# Fitting a minibinder to a DUF4194 domain-containing protein

The surface this binder covers is mostly helical and rich in leucine, valine and aromatic side chains. Along one side runs a short strand whose backbone is open to hydrogen bonding, and charged residues lie around the rim. It belongs to our target, a DUF4194 domain-containing protein from Actinomycetes.

Target sequence: MNPDERAVATSAIRLMQGVVYQESDAWEDLLRHRGAVRDHFAVIGLDVVIDDDEGYAYLRTTEPQDGDEPLPRVIRRRALTYADSLVLVLLRKRMVEFESAGDQGQLVLTQDEIIEMIRLFLAHSTDEARVLKQVDTSINRLVSMGFLRQLRGRRDTWEVRRILKAYVDGQTLSDFSAKLAEYADGGADDE

Starting binder, 65 residues: GEVQKTKTPEQAILALFFAAAFEQLLRNGFVDIYEDKDGKKLEIKSATATINKKGQIIIRFRVEN

Backbone model:
């Protein structure tokens, strides 16, 4: 196997293993060989998504063309509980706030901060106690899925990984905030 | 489906964001399982948010076994 063939194979394997971030030693080879890597995965119904601005790359199931039957899925659909999804959405909201404040770098949250976000959203809901009971399990699943990373040497502190932006769009939060501000200002009749 | 009403502008924004983001998770290959108060597991198929005539945000989940 020549060096170029090895670089393509290694890049493909790293993408199969998970998200490739720009800080990874695999990033430069992936970018250099992106065409061959994309050709490889296209055969089995996977797109290689590379986001240079956010600095990550990942595999996504290709949408079937109109009228085509879908291929068997290489990437299994991943199960989330309601609590998992709620935590993910609240984490994405926190990323929007973090970036809007002009902060750069890692968004880091403690378990108490995550719990507080849940309490604020579910205040007086019958779901609150159930979701809070599951929060440790939800965090662990999100770590295994790559959305959270436990900080070294800290039990109850996690980095929110940038890949979350690929799955939950933050612009909708900004759009809704602007639309609600229009209601307060002008009484718009959008119903 | 499930209905949640909001009481503040901040809660309304969060509810709308939640519904939109939940739909994105489903489209991105996640399967969401909701367990009702009786312990029955239901697959959530969609989430929508609407504003009623009183300006309240209502979130609806469509579910199946």
């Amino acid at each position: 196997m020549n060096p170029d063939e090895r670089a393509v194979a290694t890049s493909a394997i790293r993408l199969m293993q998970g998200v490739v971030y720009q800080e990874s030693d695999a990033w430069e080879d992936l970018l250099r060989h992106r065409g061959a890597v994309r050709d490889h995965f296209a055969v089995i119904g996977l797109d290689v998504v590379i986001d240079d601005d956010e600095g990550y790359a990942y595999l996504r199931t290709t949408e079937p063309q109109d009228g085509d039957e879908p291929l068997p899925r290489v990437i299994r659909r991943r199960a989330l509980t309601y609590a998992d999804s709620l935590v993910l959405v609240l984490l994405r909201k926190r990323m929007v706030e973090f970036e809007s404040a002009g902060d750069q770098g890692q968004l880091v949250l403690t378990q108490d901060e995550i719990i507080e976000m849940i309490r604020l959203f579910l205040a007086h809901s019958t779901d609150e106690a159930r979701v809070l009971k599951q929060v440790d399990t939800s965090i662990n699943r999100l770590v295994s899925m790559g959305f959270l990373r436990q900080l070294r040497g800290r039990r109850d502190t996690w980095e929110v990984r940038r890949i979350l932006k690929a799955y939950v769009d933050g612009q909708t939060l900004s759009d809704f905030s602007a639309k609600l501000a229009e209601y307060a200002d002008g009484g718009a009749d959008d119903e | 489906g499930e209905v949640q009403k909001t009481k503040t502008p901040e809660q309304a924004i969060l509810a709308l964001f939640f519904a939109a983001a939940f739909e994105q998770l489903l489209r991105n290959g996640f399967v969401d399982i909701y367990e009702d108060k009786d312990g029955k597991k239901l697959e959530i198929k969609s989430a929508t948010a609407t504003i009623n005539k009183k300006g309240q945000i209502i979130i609806r989940f469509r579910v199946e076994n």

The binder lays its first helix across the target's helices and pairs its second strand with the target backbone from R78 to Y82. Each round edits the incumbent, the best design so far, and is judged against it. All structures and binding effects here are computed predictions, and none comes from an experiment.

## Round 1: F18V, V31M

In the prediction, F18V with V31M seems to hurt binding. Binder F18 rests against target V89 and F121, while binder V31 touches target R77 and pairs with the backbone of R78 and L80. The variant cannot be placed reliably, so its contacts are unknown. Valine may be too short to replace the ring, but either edit could be responsible.

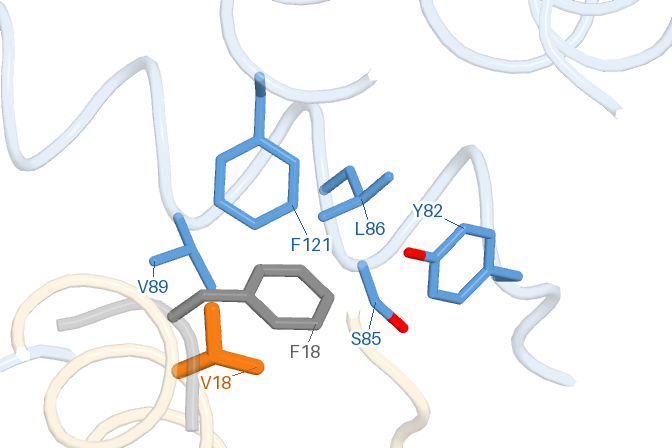
F18V near target Y82, V89 and F121, with the old side chain gray, the new one orange and target residues blue. The close-ups each come from a single predicted structure, whose polar contacts are dashed; only those that persist from model to model count as bonds in the text.

## Round 2: F17R, F30P, D32N, D36G

Under F17R, F30P, D32N and D36G, the predicted affinity moves downward. Binder F17 lies among target V89, R92, K93 and L173, and binder F30 among target R78, L80, F147 and Y167. The binder's D32 hydrogen-bonds to target S85, and its D36 only grazes target R130. No dependable complex emerges. Losing both aromatic rings is a plausible cause, though this round cannot separate the edits.

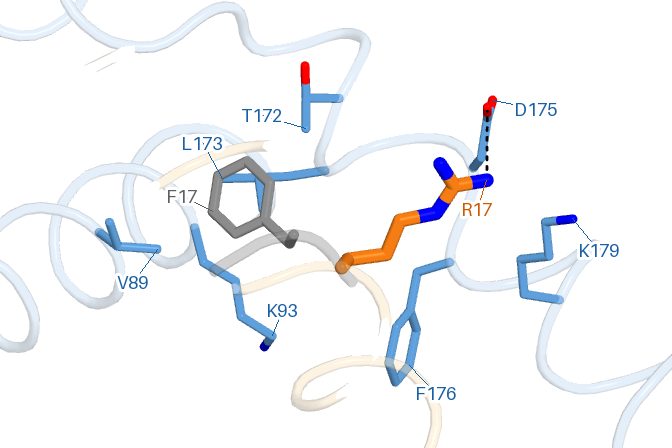
F17R beside target V89, K93, L173 and F176.

## Round 3: I13E

After I13E, the predicted affinity for the target is lower. Binder I13, early in the helix, leans on target L173 and L180. Where the glutamate would sit is uncertain. With the rest of the helix unchanged, it probably brings a charge toward leucines that cannot compensate for the water it sheds.

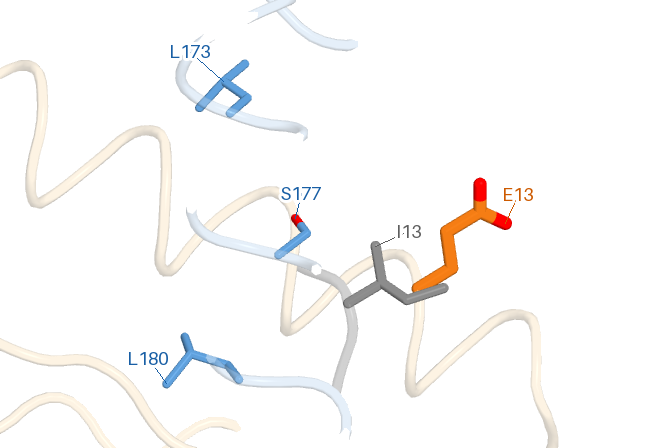
I13E with target L173, S177 and L180.

## Round 4: L25E

As modelled, L25E seems to hurt binding badly. Binder L25, late in the helix, nestles against target S85, L88 and V168. The variant finds no convincing fit, and the likely reason is the cost of burying a carboxylate in this largely nonpolar spot.

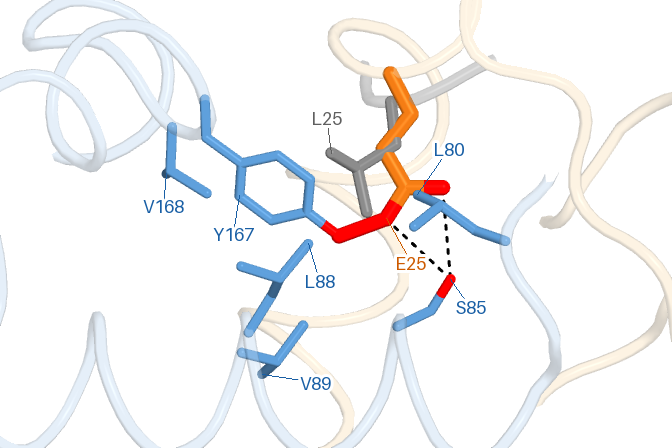
L25E among target S85, L88, V89 and V168.

## Round 5: L14Q, L25Y

Under L14Q and L25Y, the computed affinity falls steeply. Binder L14 lies along target K93, and binder L25 fills the space by target L88 and V168. The new contacts are unresolved. Tyrosine may be too bulky or polar for that space, although the glutamine could share the blame.

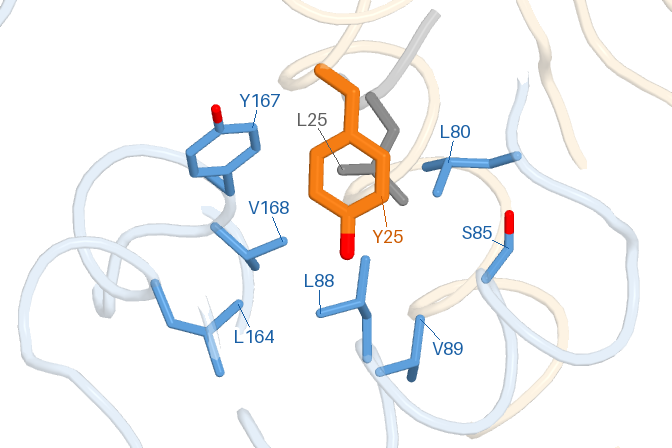
L25Y among target L80, L88, Y167 and V168.

## Round 6: F22H, D36N

After F22H and D36N, the expected affinity is lower. F22 on the binder helix touches target S85, while D36 on the binder strand hardly reaches the target. Histidine makes the ring more polar and asparagine removes a charge, but without a trustworthy structure these sparse contacts do not explain the loss.

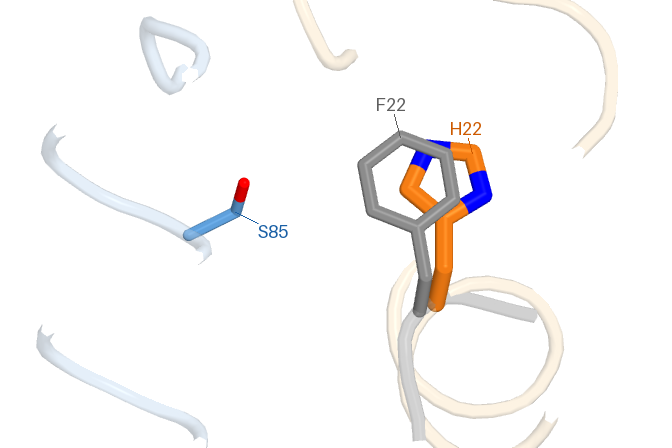
F22H next to target S85.

## Round 7: I13D, K53E

The pair I13D and K53E seems to hurt predicted binding. Binder K53 is a loop residue with no lasting target contact, whereas binder I13 meets target L173 and L180. The variant's placement is uncertain. The result echoes round 3, where an acid also replaces this isoleucine, though the loop's charge reversal may contribute.

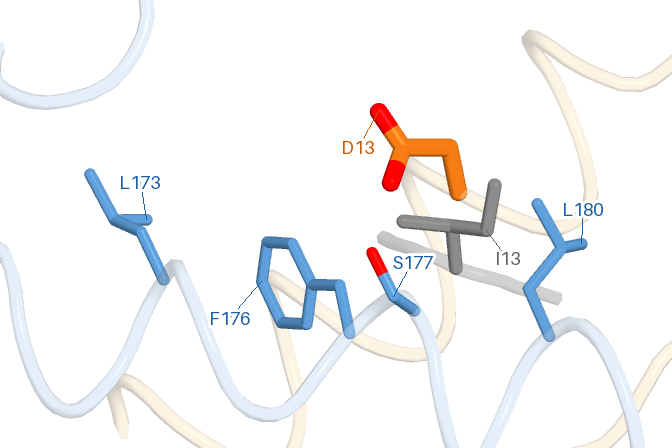
I13D with target L173, F176, S177 and L180.

## Round 8: F30P

Under F30P alone, the modelled affinity moves downward, and no clear binding geometry remains. Proline removes the binder ring that lies against target R78, L80, F147 and Y167. It also constrains the backbone, which may distort the strand pairing next door. This edit from round 2 is therefore unfavorable even without its companions.

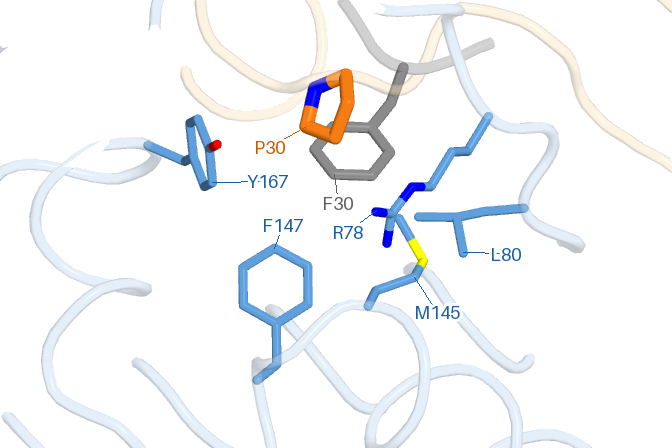
F30P beside target R78, L80, F147 and Y167.

## Round 9: D32I

After D32I, the predicted affinity is much higher. Binder D32 offers a hydrogen bond to target S85; isoleucine gives that up and settles against both S85 and L80 of the target. Nonpolar contact appears to be worth more here than a hydrogen bond from a partly buried charge. Isoleucine's branched side chain also suits a strand. This variant becomes the incumbent.

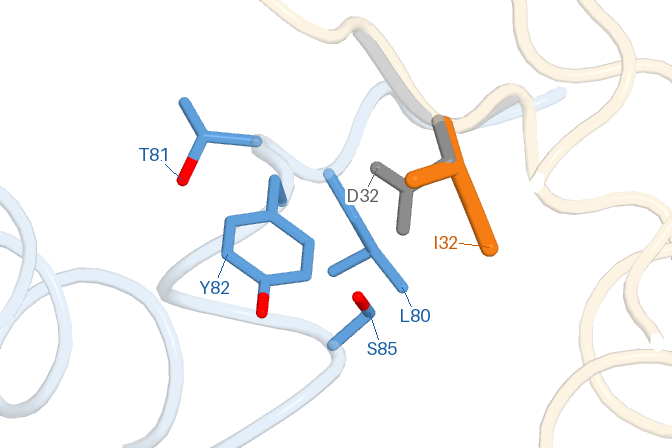
D32I with target L80, T81, Y82 and S85.

## Round 10: E10W, L14Y, F30I, I32K

Together, E10W, L14Y, F30I and I32K seem to hurt modelled binding severely. In the incumbent, binder E10 touches target F176, binder L14 meets target K93 and L173, and binder F30 and I32 both cover target L80. The variant has no credible placement. Losing the ring at 30 and returning a charge to 32 are reasonable suspects, though neither is isolated.

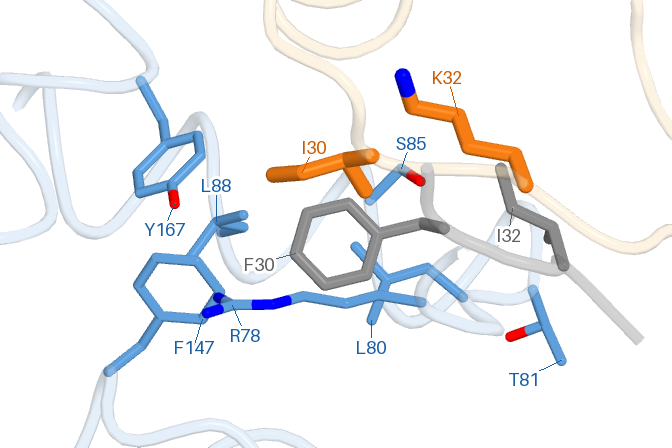
F30I and I32K near target L80, S85, F147 and Y167.

## Round 11: I13E, L14T, A21G, F22V

Under I13E, L14T, A21G and F22V, the predicted affinity moves upward. The incumbent's I13 contacts target T172, L173 and F176. Its replacement, E13, keeps target L173, forms a salt bridge with K93 and hydrogen-bonds to S177, despite the like charge of target E97 nearby. Binder T14 gives up target L173, hydrogen-bonds to K93 and reaches L90 and F121.

Further along, binder A21 and F22, which touch target V89 and, for F22, S85 and L86, shrink to residues that only brush the surface. Binder P9 and E10 leave target F176, while binder Q11, A12 and A15 gain target L120, L180 and F121 respectively.

Recall that I13E alone is unfavorable in round 3. Perhaps the smaller side chains let the helix reseat so that glutamate finds polar partners. No single edit earns the credit, and all four pass into the new incumbent.

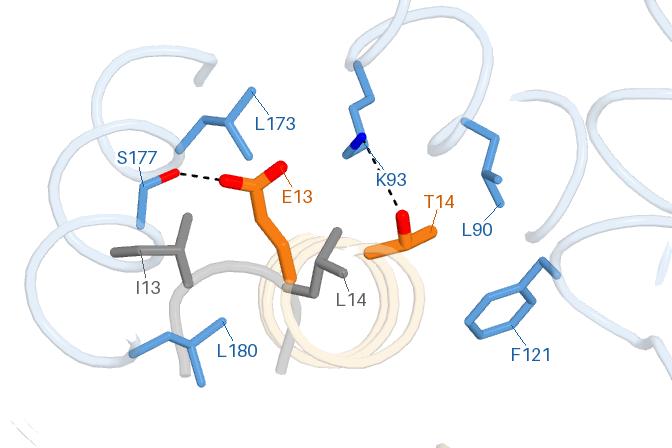
I13E and L14T near target L90, K93, F121 and S177, with the old binder laid onto the new pose.

## Round 12: A15L, N28H

After A15L and N28H, the computed affinity is about the same. Binder L15 keeps alanine's contact with target F121 and adds L120. At the end of the binder helix, H28 still leans on target Y167, but the hydrogen bond moves from the backbone of Y167 to that of A166. Hydrogen bonds lost by binder Q11 and Y34 may offset the added packing. The incumbent stays.

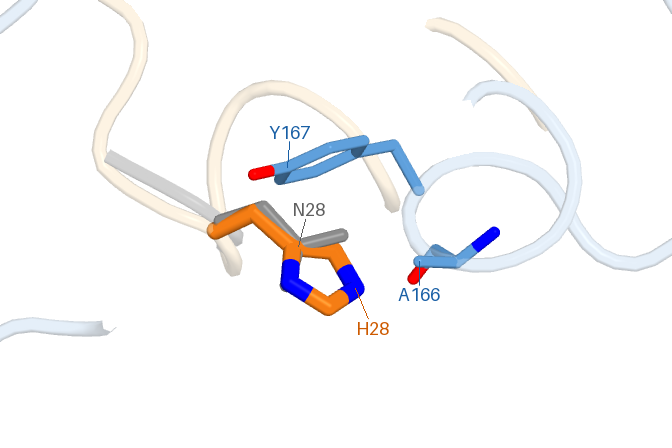
N28H beside target A166 and Y167.

## Round 13: E13Y, T14D, L25V, F30Q

The set E13Y, T14D, L25V and F30Q seems to hurt predicted binding greatly. Tyrosine cannot keep binder E13's salt bridge to target K93, and aspartate puts a charge where binder T14 meets target L90 and F121. The other edits shorten the binder's leucine at 25 and make its position 30 polar. With no reliable structure, any of these could account for the drop.

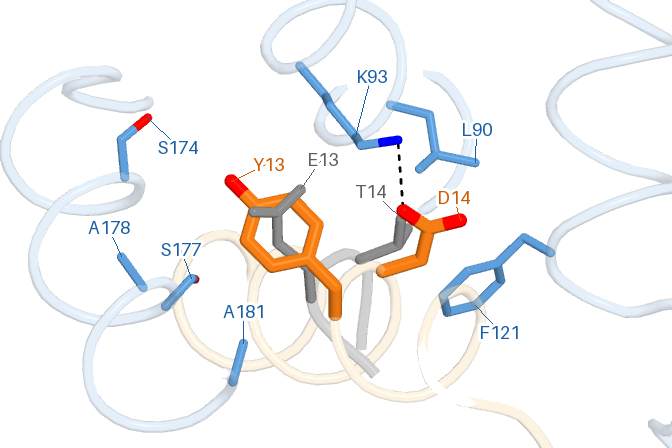
E13Y and T14D near target L90, K93, F121 and S177.

## Round 14: N52D

Under N52D, the expected affinity hardly moves. N52, on the binder's third strand, makes a backbone hydrogen bond to target Y183, whereas the aspartate holds no consistent contact. That peripheral bond appears to matter little, and the edit is not kept.

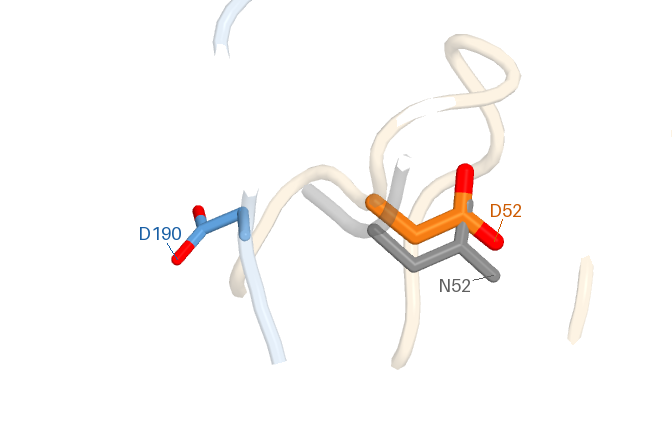
N52D with target D190.

## Round 15: Q11I, G29D

After Q11I and G29D, the predicted affinity is higher. Binder G29, in the loop between helix and strand, only skims target R77 and R78. Aspartate there forms a salt bridge with target R73 and pairs its backbone with that of R78. Binder position 11 trades a hydrogen bond to the backbone of target L120 for nonpolar contact with F121.

Elsewhere, binder K5 gains a salt bridge to target D127 and binder K7 bonds to the backbone of target F121, while binder Y34 loses hydrogen bonds to target D127 and R130. Both edits suit their surroundings, so either may drive the gain. Both enter the incumbent.

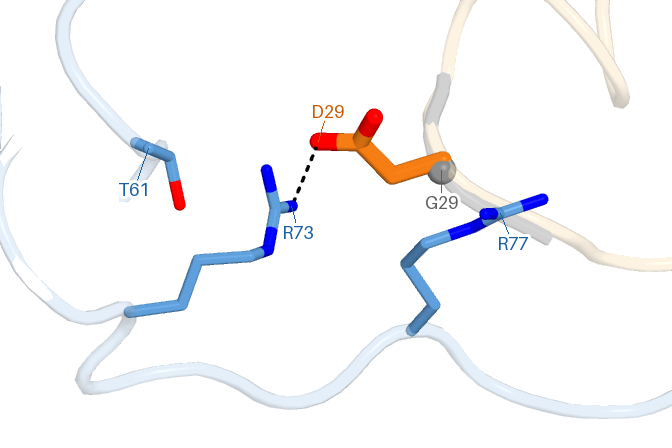
G29D near target T61, R73 and R77.

## Round 16: K5R, F30G, I32L, F61V

In the prediction, K5R, F30G, I32L and F61V seem to hurt binding sharply, leaving the complex poorly defined. On the binder, arginine preserves the charge that faces target D127, and leucine keeps position 32 nonpolar. Glycine, however, deletes the ring beside target F147 and Y167, and valine replaces binder F61 against target Y82. The lost rings are the likelier cause, in line with the other replacements of binder F30.

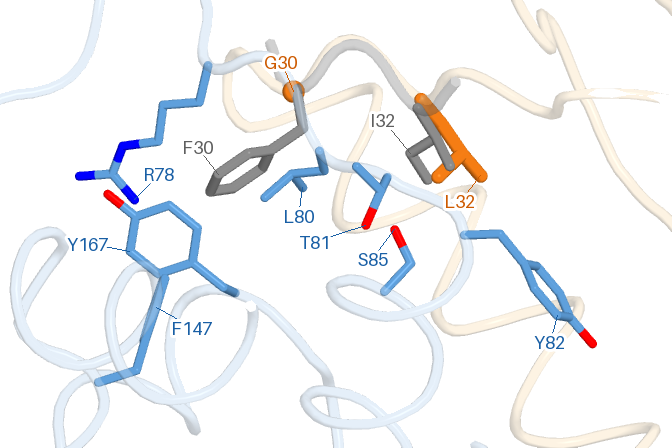
F30G and I32L near target L80, S85, F147 and Y167.

## Round 17: N28R, I51F

Under N28R and I51F, the modelled affinity is essentially unchanged. Like histidine before it, binder R28 stays against target Y167 and bonds to the backbone of A166, though it also nears the positive charge of target R60. On the binder's third strand, F51 keeps isoleucine's contact with target L180 but loses Y183. Binder Y34 regains its bond to target R130. These changes may cancel, and neither edit is carried forward.

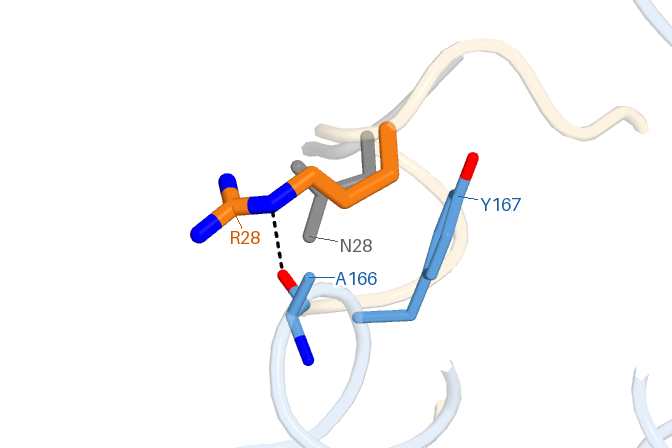
N28R beside target A166 and Y167.

## What the target wants

The best design overall is the incumbent from round 15, predicted to bind far better than the start. It carries Q11I, I13E, L14T, A21G, F22V, G29D and D32I.

Final binder: GEVQKTKTPEIAETALFFAAGVEQLLRNDFVIIYEDKDGKKLEIKSATATINKKGQIIIRFRVEN

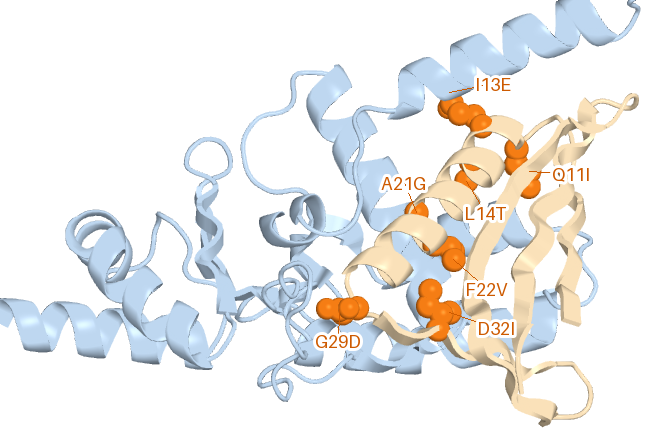
The final complex, with the target pale blue, the binder pale orange and side chains that differ from the start as orange spheres.

The predictions favor a nonpolar core beside a paired strand. On the binder strand, that means backbone pairing through V31 and I33, an aromatic F30 against target F147 and Y167, and isoleucine at 32 against target L80. On the binder helix, it means leucine at 25 against target L88 and V168. Binder F17 and F18 cover target V89, although neither is tested alone.

At the rim, the predictions favor side chains with matching partners: binder E13 and T14 at target K93, binder D29 at target R73, and binder I11 at target F121. These gains come in groups, and glutamate at 13 is favored only in a design that also has T14, I32 and small residues at 21 and 22. Binder positions 15, 28, 51 and 52 tolerate the replacements tried.

The edits to avoid are those that put a charge at binder position 25 or 32, take the ring from 30, or place an acid at 13 in an otherwise unchanged helix.